Nanobody recognition of a DUF4325 domain

The starting design was a nanobody modelled against a DUF4325 domain-containing protein from Bacteroidota, meeting it through CDR2, CDR3 and one framework residue. All structures and effects on binding described here were computed, not measured.

Target sequence: MSTIIIREIIKGDIAVSTSDGDLIHDLITDYLKKNETVAVDFEGISIMTTAFLNAAIGQLYSNPTYSDDFLNKYLNLKNVAKEDRILFSEVVKRAKEYFRDKDRFEDSTNSIINGD

Starting nanobody: QWQLVESGGGLVQAGGSLRLSCTASGFTVSIDLMGWYRQTAGNEREWVAFIYSGGRTVYADSVKGRFTISRDNAKNTVYLQMNSLKPEDTAVYYCAAYVERPSGGSYYNDAYWGQGTPVTVSS

Predicted complex (target, then binder):
């Protein structure tokens, strides 16, 4: 299983920018496109924001290409500090809710238009 | 418009203390993360200490036990108490604020910087 070491990719221990998150996201998707497992290693990250986490990880859950079952099988998160775990829960939850709400809103609108 | 205004820098002998402050004004939303970077001549900025809006603090290893960051959310002001100063602490100290804002299913952050306040620690 290949490992993406965040502090090596962003060349530091501050994971706050959307652009750094997008770099991690792109590396993850390179593996997922090949149906290969990948680990993302958070060791040595001192500061982390929801903007970074959404760009790196949350985008995967908003993408209809990757089911939750697929991500559970192929994506592994390592060395997440206990203090940062709530940020992950918030980011993933919001990403899933946005995708689910968008589909539900569109379905509801189509039903109203077509119904009498 | 928004401002980050630093104060408290200056010249101090090794072993001495300084207290920096940074006041944020003109922000229409709460600031999620505030803190300090420092920069020496010819080097990139390095982070020093940060405090989240909820009070969680983080420190660079080089300053742990000597520096204390605190926050007054009512005034949108952060303080950096710098004790046991060493010549290696000589730098320009920059206040930074990160404002995270949701947009659709995503989050963005905008980074904001102060003008910098010089700190010189003489031997």
């Amino acid at each position: 299983m290949s490992t993406i070491i965040i502090r090596e990719i962003i060349k530091g221990d501050i994971a706050v920018s959307t652009s750094d998150g997008d770099l991690i996201h792109d590396l993850i998707t390179d593996y997922l496109k090949k149906n290969e497992t990948v680990a993302v290693d958070f060791e040595g990250i001192s500061i982390m924001t929801t903007a970074f986490l959404n760009a790196a990880i949350g985008q995967l859950y908003s993408n209809p290409t990757y089911s939750d079952d697929f991500l559970n099988k192929y994506l592994n998160l390592k060395n997440v500090a206990k203090e940062d775990r709530i940020l992950f829960s918030e980011v993933v939850k919001r990403a899933k809710e946005y995708f689910r709400d968008k589909d539900r809103f569109e379905d509801s609108t189509n039903s109203i238009i077509n119904g009498d | 418009q928004w401002q980050l205004v630093e104060s408290g820098g200056g010249l101090v002998q090794a072993g001495g203390s300084l207290r920096l402050s940074c006041t944020a004004s003109g922000f229409t939303v709460s600031i999620d993360l505030m803190g300090w970077y420092r920069q020496t001549a010819g080097n990139e900025r390095e982070w020093v200490a940060f405090i989240y809006s909820g009070g969680r603090t983080v420190y660079a290893d080089s300053v742990k036990g000597r520096f204390t960051i605190s926050r007054d959310n009512a005034k949108n002001t952060v303080y950096l108490q710098m004790n046991s100063l060493k010549p290696e602490d000589t730098a320009v100290y920059y206040c930074a604020a990160y404002v995270e804002r949701p947009s659709g299913g995503s989050y963005y952050n905008d980074a904001y910087w102060g003008q910098g306040t010089p700190v010189t620690v003489s031997s």

Numbering runs sequentially along each chain, not by an antibody scheme. The nanobody's Trp47, Phe50 and Val58 gathered around target Ile47, its Tyr52 hydrogen-bonded to the backbone of target Met48, and its Arg56 formed a salt bridge with target Asp84. CDR3 lay across the target's Val16, Thr50, Ala51, Asn54 and Arg94. Each round changed the parent sequence, meaning the best nanobody so far.

In round 1, p.Glu100Leu + p.Tyr107Trp was predicted to weaken binding. In the parent's CDR3, Glu100 hydrogen-bonded to target Thr50 and Tyr107 rested against target Asn54 and Arg94. A leucine side chain cannot make that bond, although the variant could not be placed reliably enough to read its contacts.

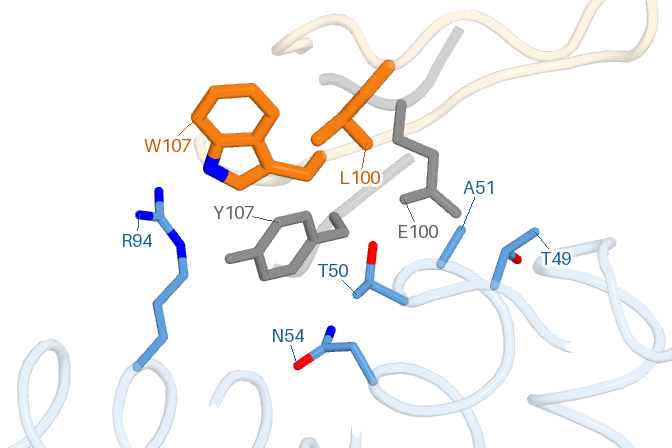
Changes p.Glu100Leu + p.Tyr107Trp, overlaid on the parent's pose near target Thr50, Asn54 and Arg94, with old side chains gray, new ones orange and target residues blue. Throughout, dashed lines are the polar contacts of just the one model drawn; only those that persist from model to model count as bonds in the text.

Round 2, p.Glu100Lys + p.Tyr107Arg, was expected to hurt greatly. The same contacts were at stake, and no dependable pose emerged. Two new positive charges may have been unwelcome near target Arg94.

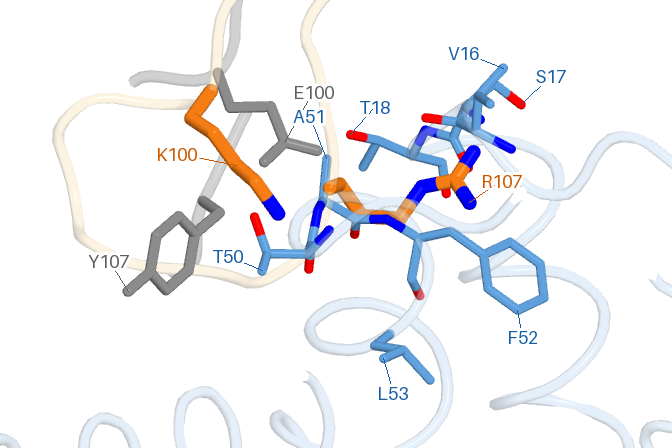
Changes p.Glu100Lys + p.Tyr107Arg, overlaid on the parent's pose near target Thr18, Thr50 and Ala51.

In round 3, p.Glu100Lys + p.Ser106Tyr was predicted to impair binding severely. It reversed the charge beside target Thr50 and put a large ring where Ser106 had only grazed target Asn54 and Arg94. With the pose uncertain, either change could have been responsible.

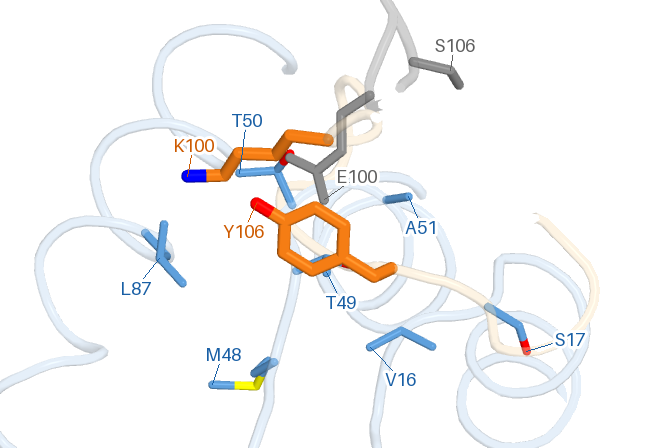
Changes p.Glu100Lys + p.Ser106Tyr, overlaid on the parent's pose near target Val16, Thr49 and Thr50.

The round 4 variant, p.Ser103Asp + p.Ser106Thr, was expected to be a weaker binder. Of these CDR3 serines, Ser103 had no lasting contact and Ser106 only marginal ones. The variant's placement was unresolved, so the contacts offered no explanation.

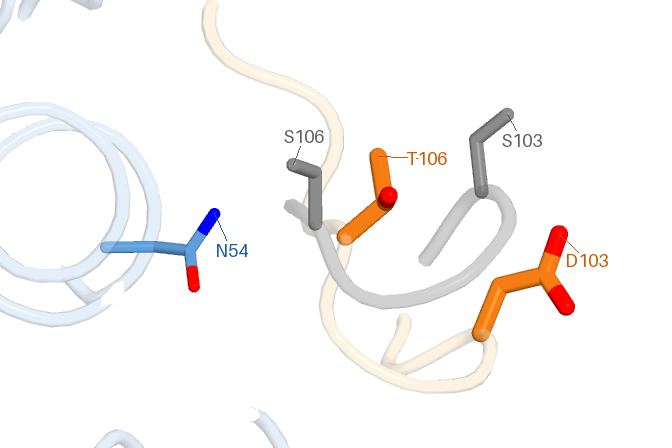
Changes p.Ser103Asp + p.Ser106Thr, with target Asn54.

Round 5 brought p.Tyr98Ser + p.Tyr107Leu, predicted to weaken binding sharply. Two CDR3 rings disappeared, one from against target Val16 and one from against target Asn54 and Arg94. Lost packing was a plausible cause, though there was no trustworthy pose to confirm it.

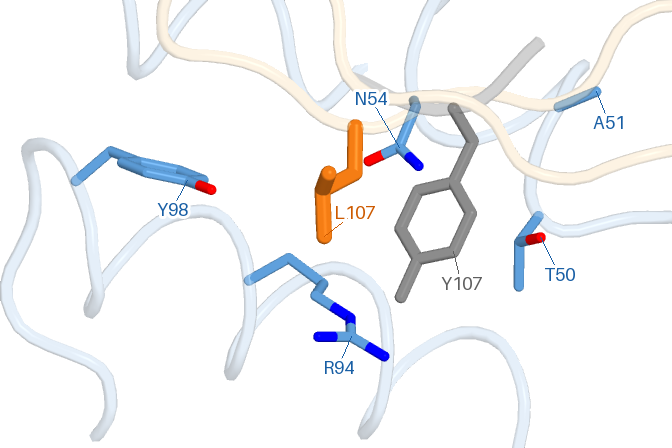
Change p.Tyr107Leu, with target Asn54, Arg94 and Tyr98.

In round 6, p.Arg56Asn + p.Ser106His was expected to hurt considerably. Arg56 in CDR2 had leaned on target Glu83 and paired with Asp84, a salt bridge that short, neutral asparagine cannot form. The complex could not be modelled with confidence, and the bulkier residue at 106 may also have contributed.

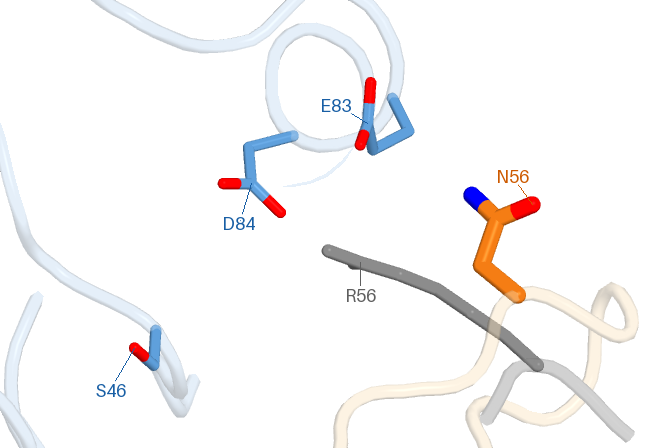
Change p.Arg56Asn, with target Ser46, Glu83 and Asp84.

Round 7, p.Ser103Pro, was predicted to improve binding greatly, and the variant became the parent sequence. Where serine had found no steady partner, proline nestled against the target's helical residues Arg94, Ala95 and Tyr98. The nanobody shifted: its CDR1 Asp32 now hydrogen-bonded to the backbone and side chain of target Thr50, while its Tyr107 left target Asn54 and Arg94 and its Asn109 left target Ala51. Proline probably supplied a compact nonpolar surface while stiffening the loop.

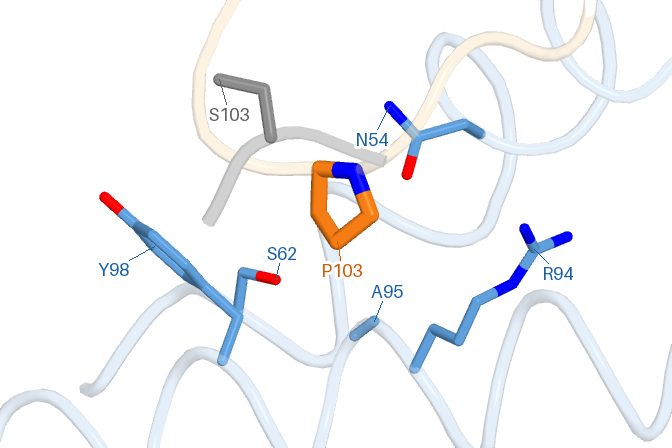
Change p.Ser103Pro, with the old nanobody overlaid on the new pose near target Arg94, Ala95 and Tyr98.

In round 8, p.Leu33Val + p.Asp110Gly was predicted to impair binding. In CDR1, valine met target Thr49, which leucine had only brushed, and nanobody Val58 gained contact with target Ile47. Glycine, however, gave up the packing of CDR3 Asp110 against target Ser17 and Thr18 and its hydrogen bonds to Thr18. That loss probably outweighed the gains.

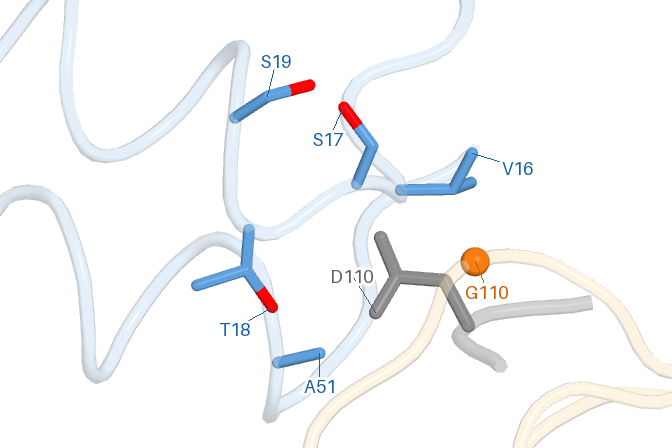
Change p.Asp110Gly, with target Ser17, Thr18 and Ser19.

Round 9, p.Tyr98Phe + p.Arg101His, was predicted to strengthen binding, and both changes were carried forward. Phenylalanine lay against target Val16 and Thr49 as tyrosine had. Histidine kept the backbone hydrogen bond to target Thr50 and the contact with Ala51, but lost arginine's bond to target Thr18. Nanobody Val58 gained packing against target Ile47, yet the contacts did not clearly explain the benefit.

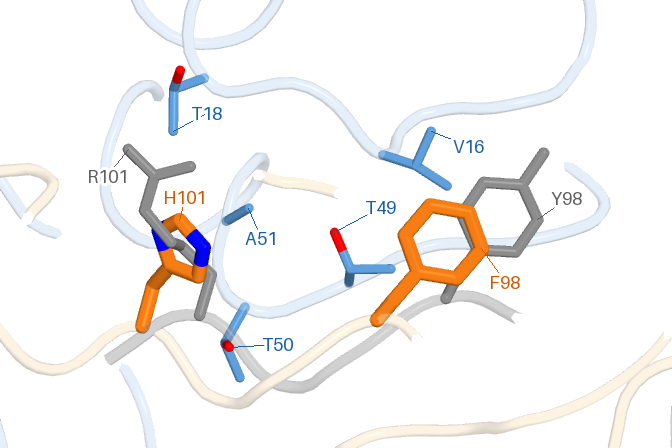
Changes p.Tyr98Phe + p.Arg101His, with target Val16, Thr18, Thr49 and Thr50.

The round 10 variant, p.Asp32Tyr + p.Pro102Glu, was expected to be a much weaker binder. Pro102 had scarcely reached target Asn54, whereas Asp32 had made hydrogen bonds to target Thr50 that a bulky tyrosine would be unlikely to reproduce. No reliable pose was obtained, and the two effects could not be separated.

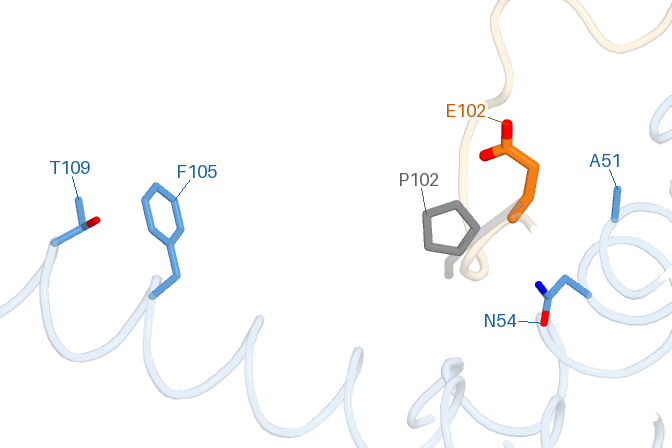
Change p.Pro102Glu, with target Ala51, Asn54, Phe105 and Thr109.

In round 11, p.Phe98Tyr + p.Glu100Asp was expected to help, and the pair entered the parent sequence. The restored tyrosine still covered target Val16 and Thr49. Glu100 had by now formed a salt bridge with target Arg94; aspartate kept it and added a hydrogen bond to target Thr50. The shorter acid seemed to fit both partners better, though it was not tested alone.

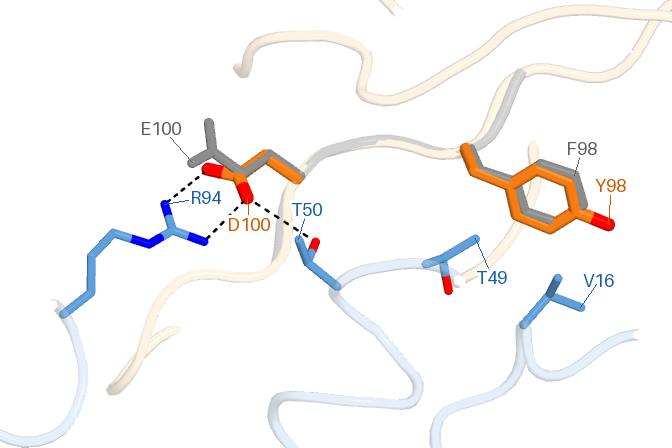
Changes p.Phe98Tyr + p.Glu100Asp, with target Val16, Thr49, Thr50 and Arg94.

Round 12 lengthened two acids through p.Asp100Glu + p.Asp110Glu and was predicted to weaken binding markedly. Glu100 held the salt bridge to target Arg94 but lost the bond to Thr50, while Glu110 repeated aspartate's contacts with target Ser17 and Thr18. Since charge was unchanged, side-chain length or flexibility probably mattered at one or both sites.

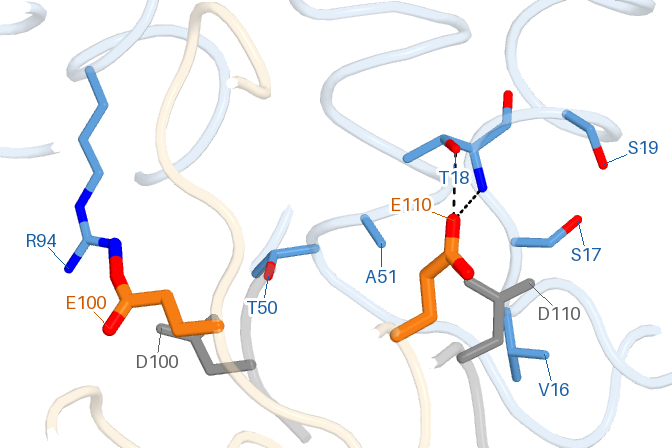
Changes p.Asp100Glu + p.Asp110Glu, with target Ser17, Thr18, Thr50 and Arg94.

In round 13, p.Pro102Glu alone was predicted to impair binding. Proline had skimmed target Asn54 and Arg94, glutamate skimmed only Asn54, and nanobody Arg56 gained a bond to the backbone of target Glu83. These contacts explained little; proline may instead have shaped the loop. The milder loss than in round 10, albeit from a different parent, suggested that replacing Asp32 had carried its own cost.

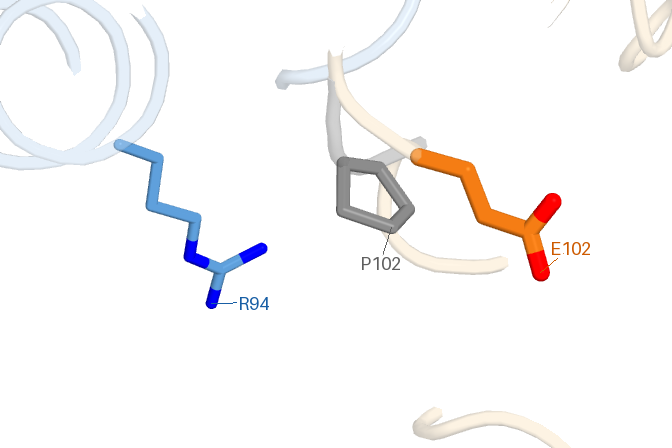
Change p.Pro102Glu, with target Arg94.

Round 14, p.Tyr98Thr + p.His101Ile, was expected to hurt badly. Threonine touched target Thr49 but no longer reached Val16. Isoleucine stayed against target Ala51, but the backbone hydrogen bond to Thr50 vanished, perhaps because the branched side chain altered the loop's course.

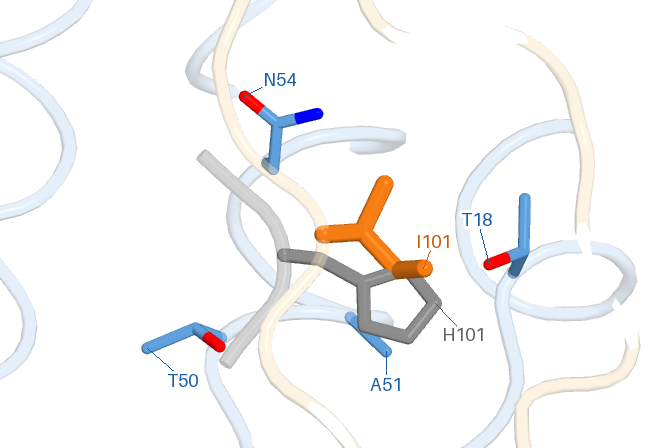
Change p.His101Ile, with target Thr18, Thr50, Ala51 and Asn54.

In round 15, p.Pro103Leu was predicted to weaken binding greatly. Leucine kept contact with target Ala95 and Tyr98, lost Arg94 and spread onto Asn54, Gly58 and Gln59, while the backbone of nanobody His101 gained a bond to target Asn54. Wider contact did not compensate, suggesting that proline's shape and rigidity counted for more than hydrophobic bulk.

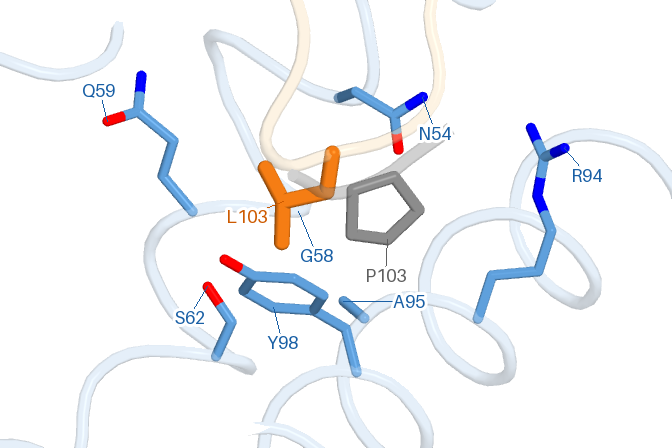
Change p.Pro103Leu, with target Asn54, Gly58, Gln59, Ala95 and Tyr98.

The round 16 variant, p.Tyr98Thr + p.Pro103Asp, was expected to be a far weaker binder. It removed the ring spanning target Val16 and Thr49 and put a charge where proline had met the target helix. Both packing sites probably suffered, although the new pose remained in doubt.

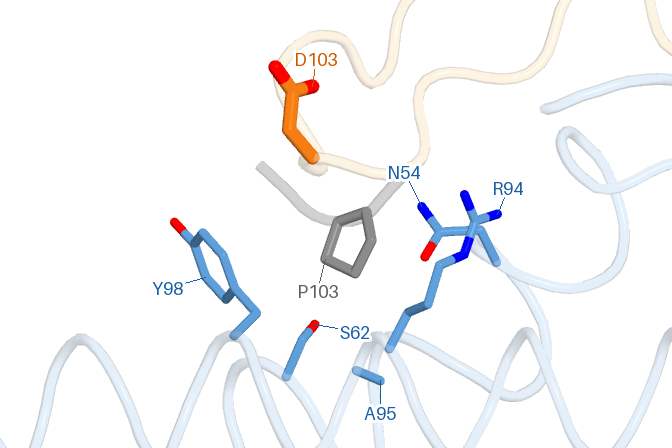
Change p.Pro103Asp, overlaid on the parent's pose near target Arg94, Ala95 and Tyr98.

Round 17, p.Asp100Glu + p.His101Gly, was predicted to impair binding severely. Glutamate again kept target Arg94 but lost Thr50. Glycine bonded through its backbone to target Thr50 and Asn54 but gave up the packing against Ala51. The nanobody also moved, drawing Pro103 off target Tyr98 and Asp110 off target Ser17 and the Thr18 backbone, so the damage appeared to spread along CDR3.

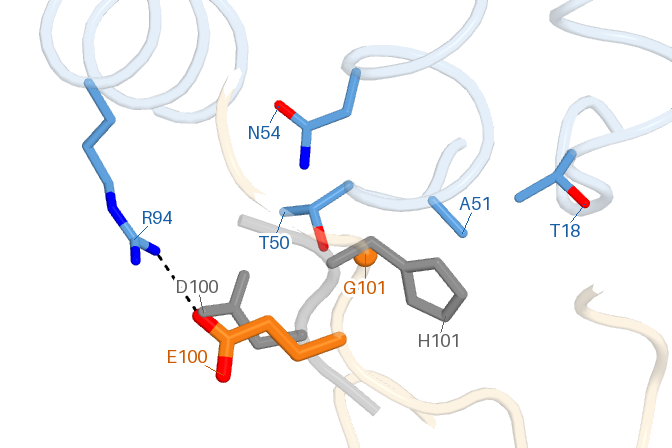
Changes p.Asp100Glu + p.His101Gly, with target Thr50, Ala51, Asn54 and Arg94.

In round 18, p.Pro103His was expected to hurt. Histidine stayed against target Tyr98 and made a backbone hydrogen bond to Asn54, but lost proline's contacts with Arg94 and Ala95. Its flat ring apparently replaced only part of proline's fit.

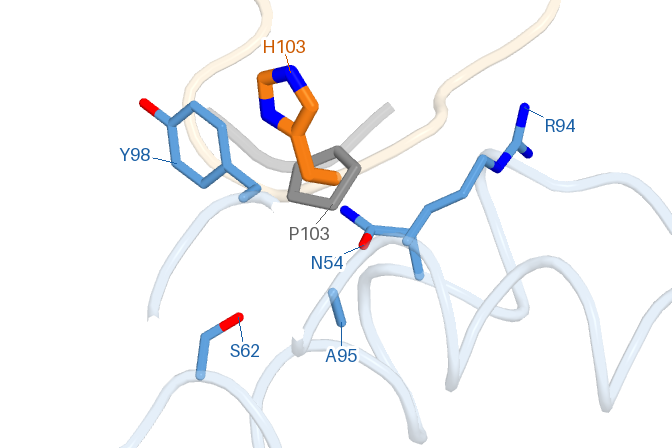
Change p.Pro103His, with target Asn54, Arg94, Ala95 and Tyr98.

Round 19, p.Asp110Leu, was predicted to weaken binding sharply. Leucine lay against target Val16 and Ser17 but could not make aspartate's hydrogen bonds to the backbone and hydroxyl of Thr18. New backbone bonds from nanobody His101 and Tyr107 to target Asn54 and Thr18, respectively, seemed to be poor compensation.

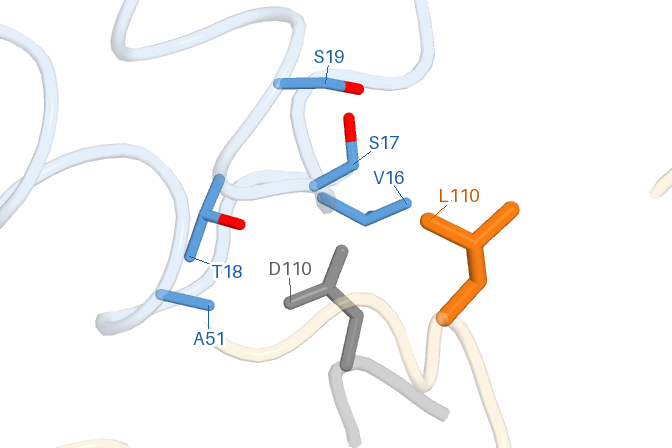
Change p.Asp110Leu, with target Val16, Ser17 and Thr18.

The best design overall came from round 11 and differed from the start by p.Glu100Asp + p.Arg101His + p.Ser103Pro. Its interface was modelled with confidence, and it was expected to be a far stronger binder than the starting nanobody.

Final nanobody: QWQLVESGGGLVQAGGSLRLSCTASGFTVSIDLMGWYRQTAGNEREWVAFIYSGGRTVYADSVKGRFTISRDNAKNTVYLQMNSLKPEDTAVYYCAAYVDHPPGGSYYNDAYWGQGTPVTVSS

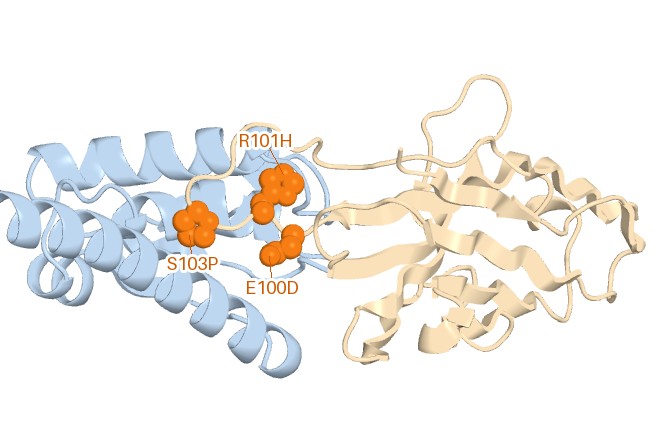
The whole final complex, with the target pale blue, the nanobody pale orange and the side chains that differ from the start as orange spheres.

The predictions favored compact, closely fitting side chains in CDR3. The clearest preference was for proline at nanobody position 103, against target Arg94, Ala95 and Tyr98. Aspartate was favored at 110, for hydrogen bonds to target Thr18. Paired changes pointed, less directly, to aspartate at 100 between target Thr50 and Arg94, aspartate at 32 beside Thr50, histidine at 101 against Ala51, and an aromatic ring at 98 across Val16 and Thr49. Nanobody Arg56 supplied a positive charge for target Asp84. Nanobody Trp47 and Phe50 covered target Ile47, with Trp47 also bonding to target Asp13 and Tyr52 to the Met48 backbone, though these three aromatics were never varied.

The predictions argued against replacing Pro102 or Pro103 and against a nonpolar residue at 110. Variants that lengthened the acids, put lysine or leucine at 100, or removed the ring at 98 were also disfavored. On this target, the models rewarded precise reach and loop shape more than added bulk.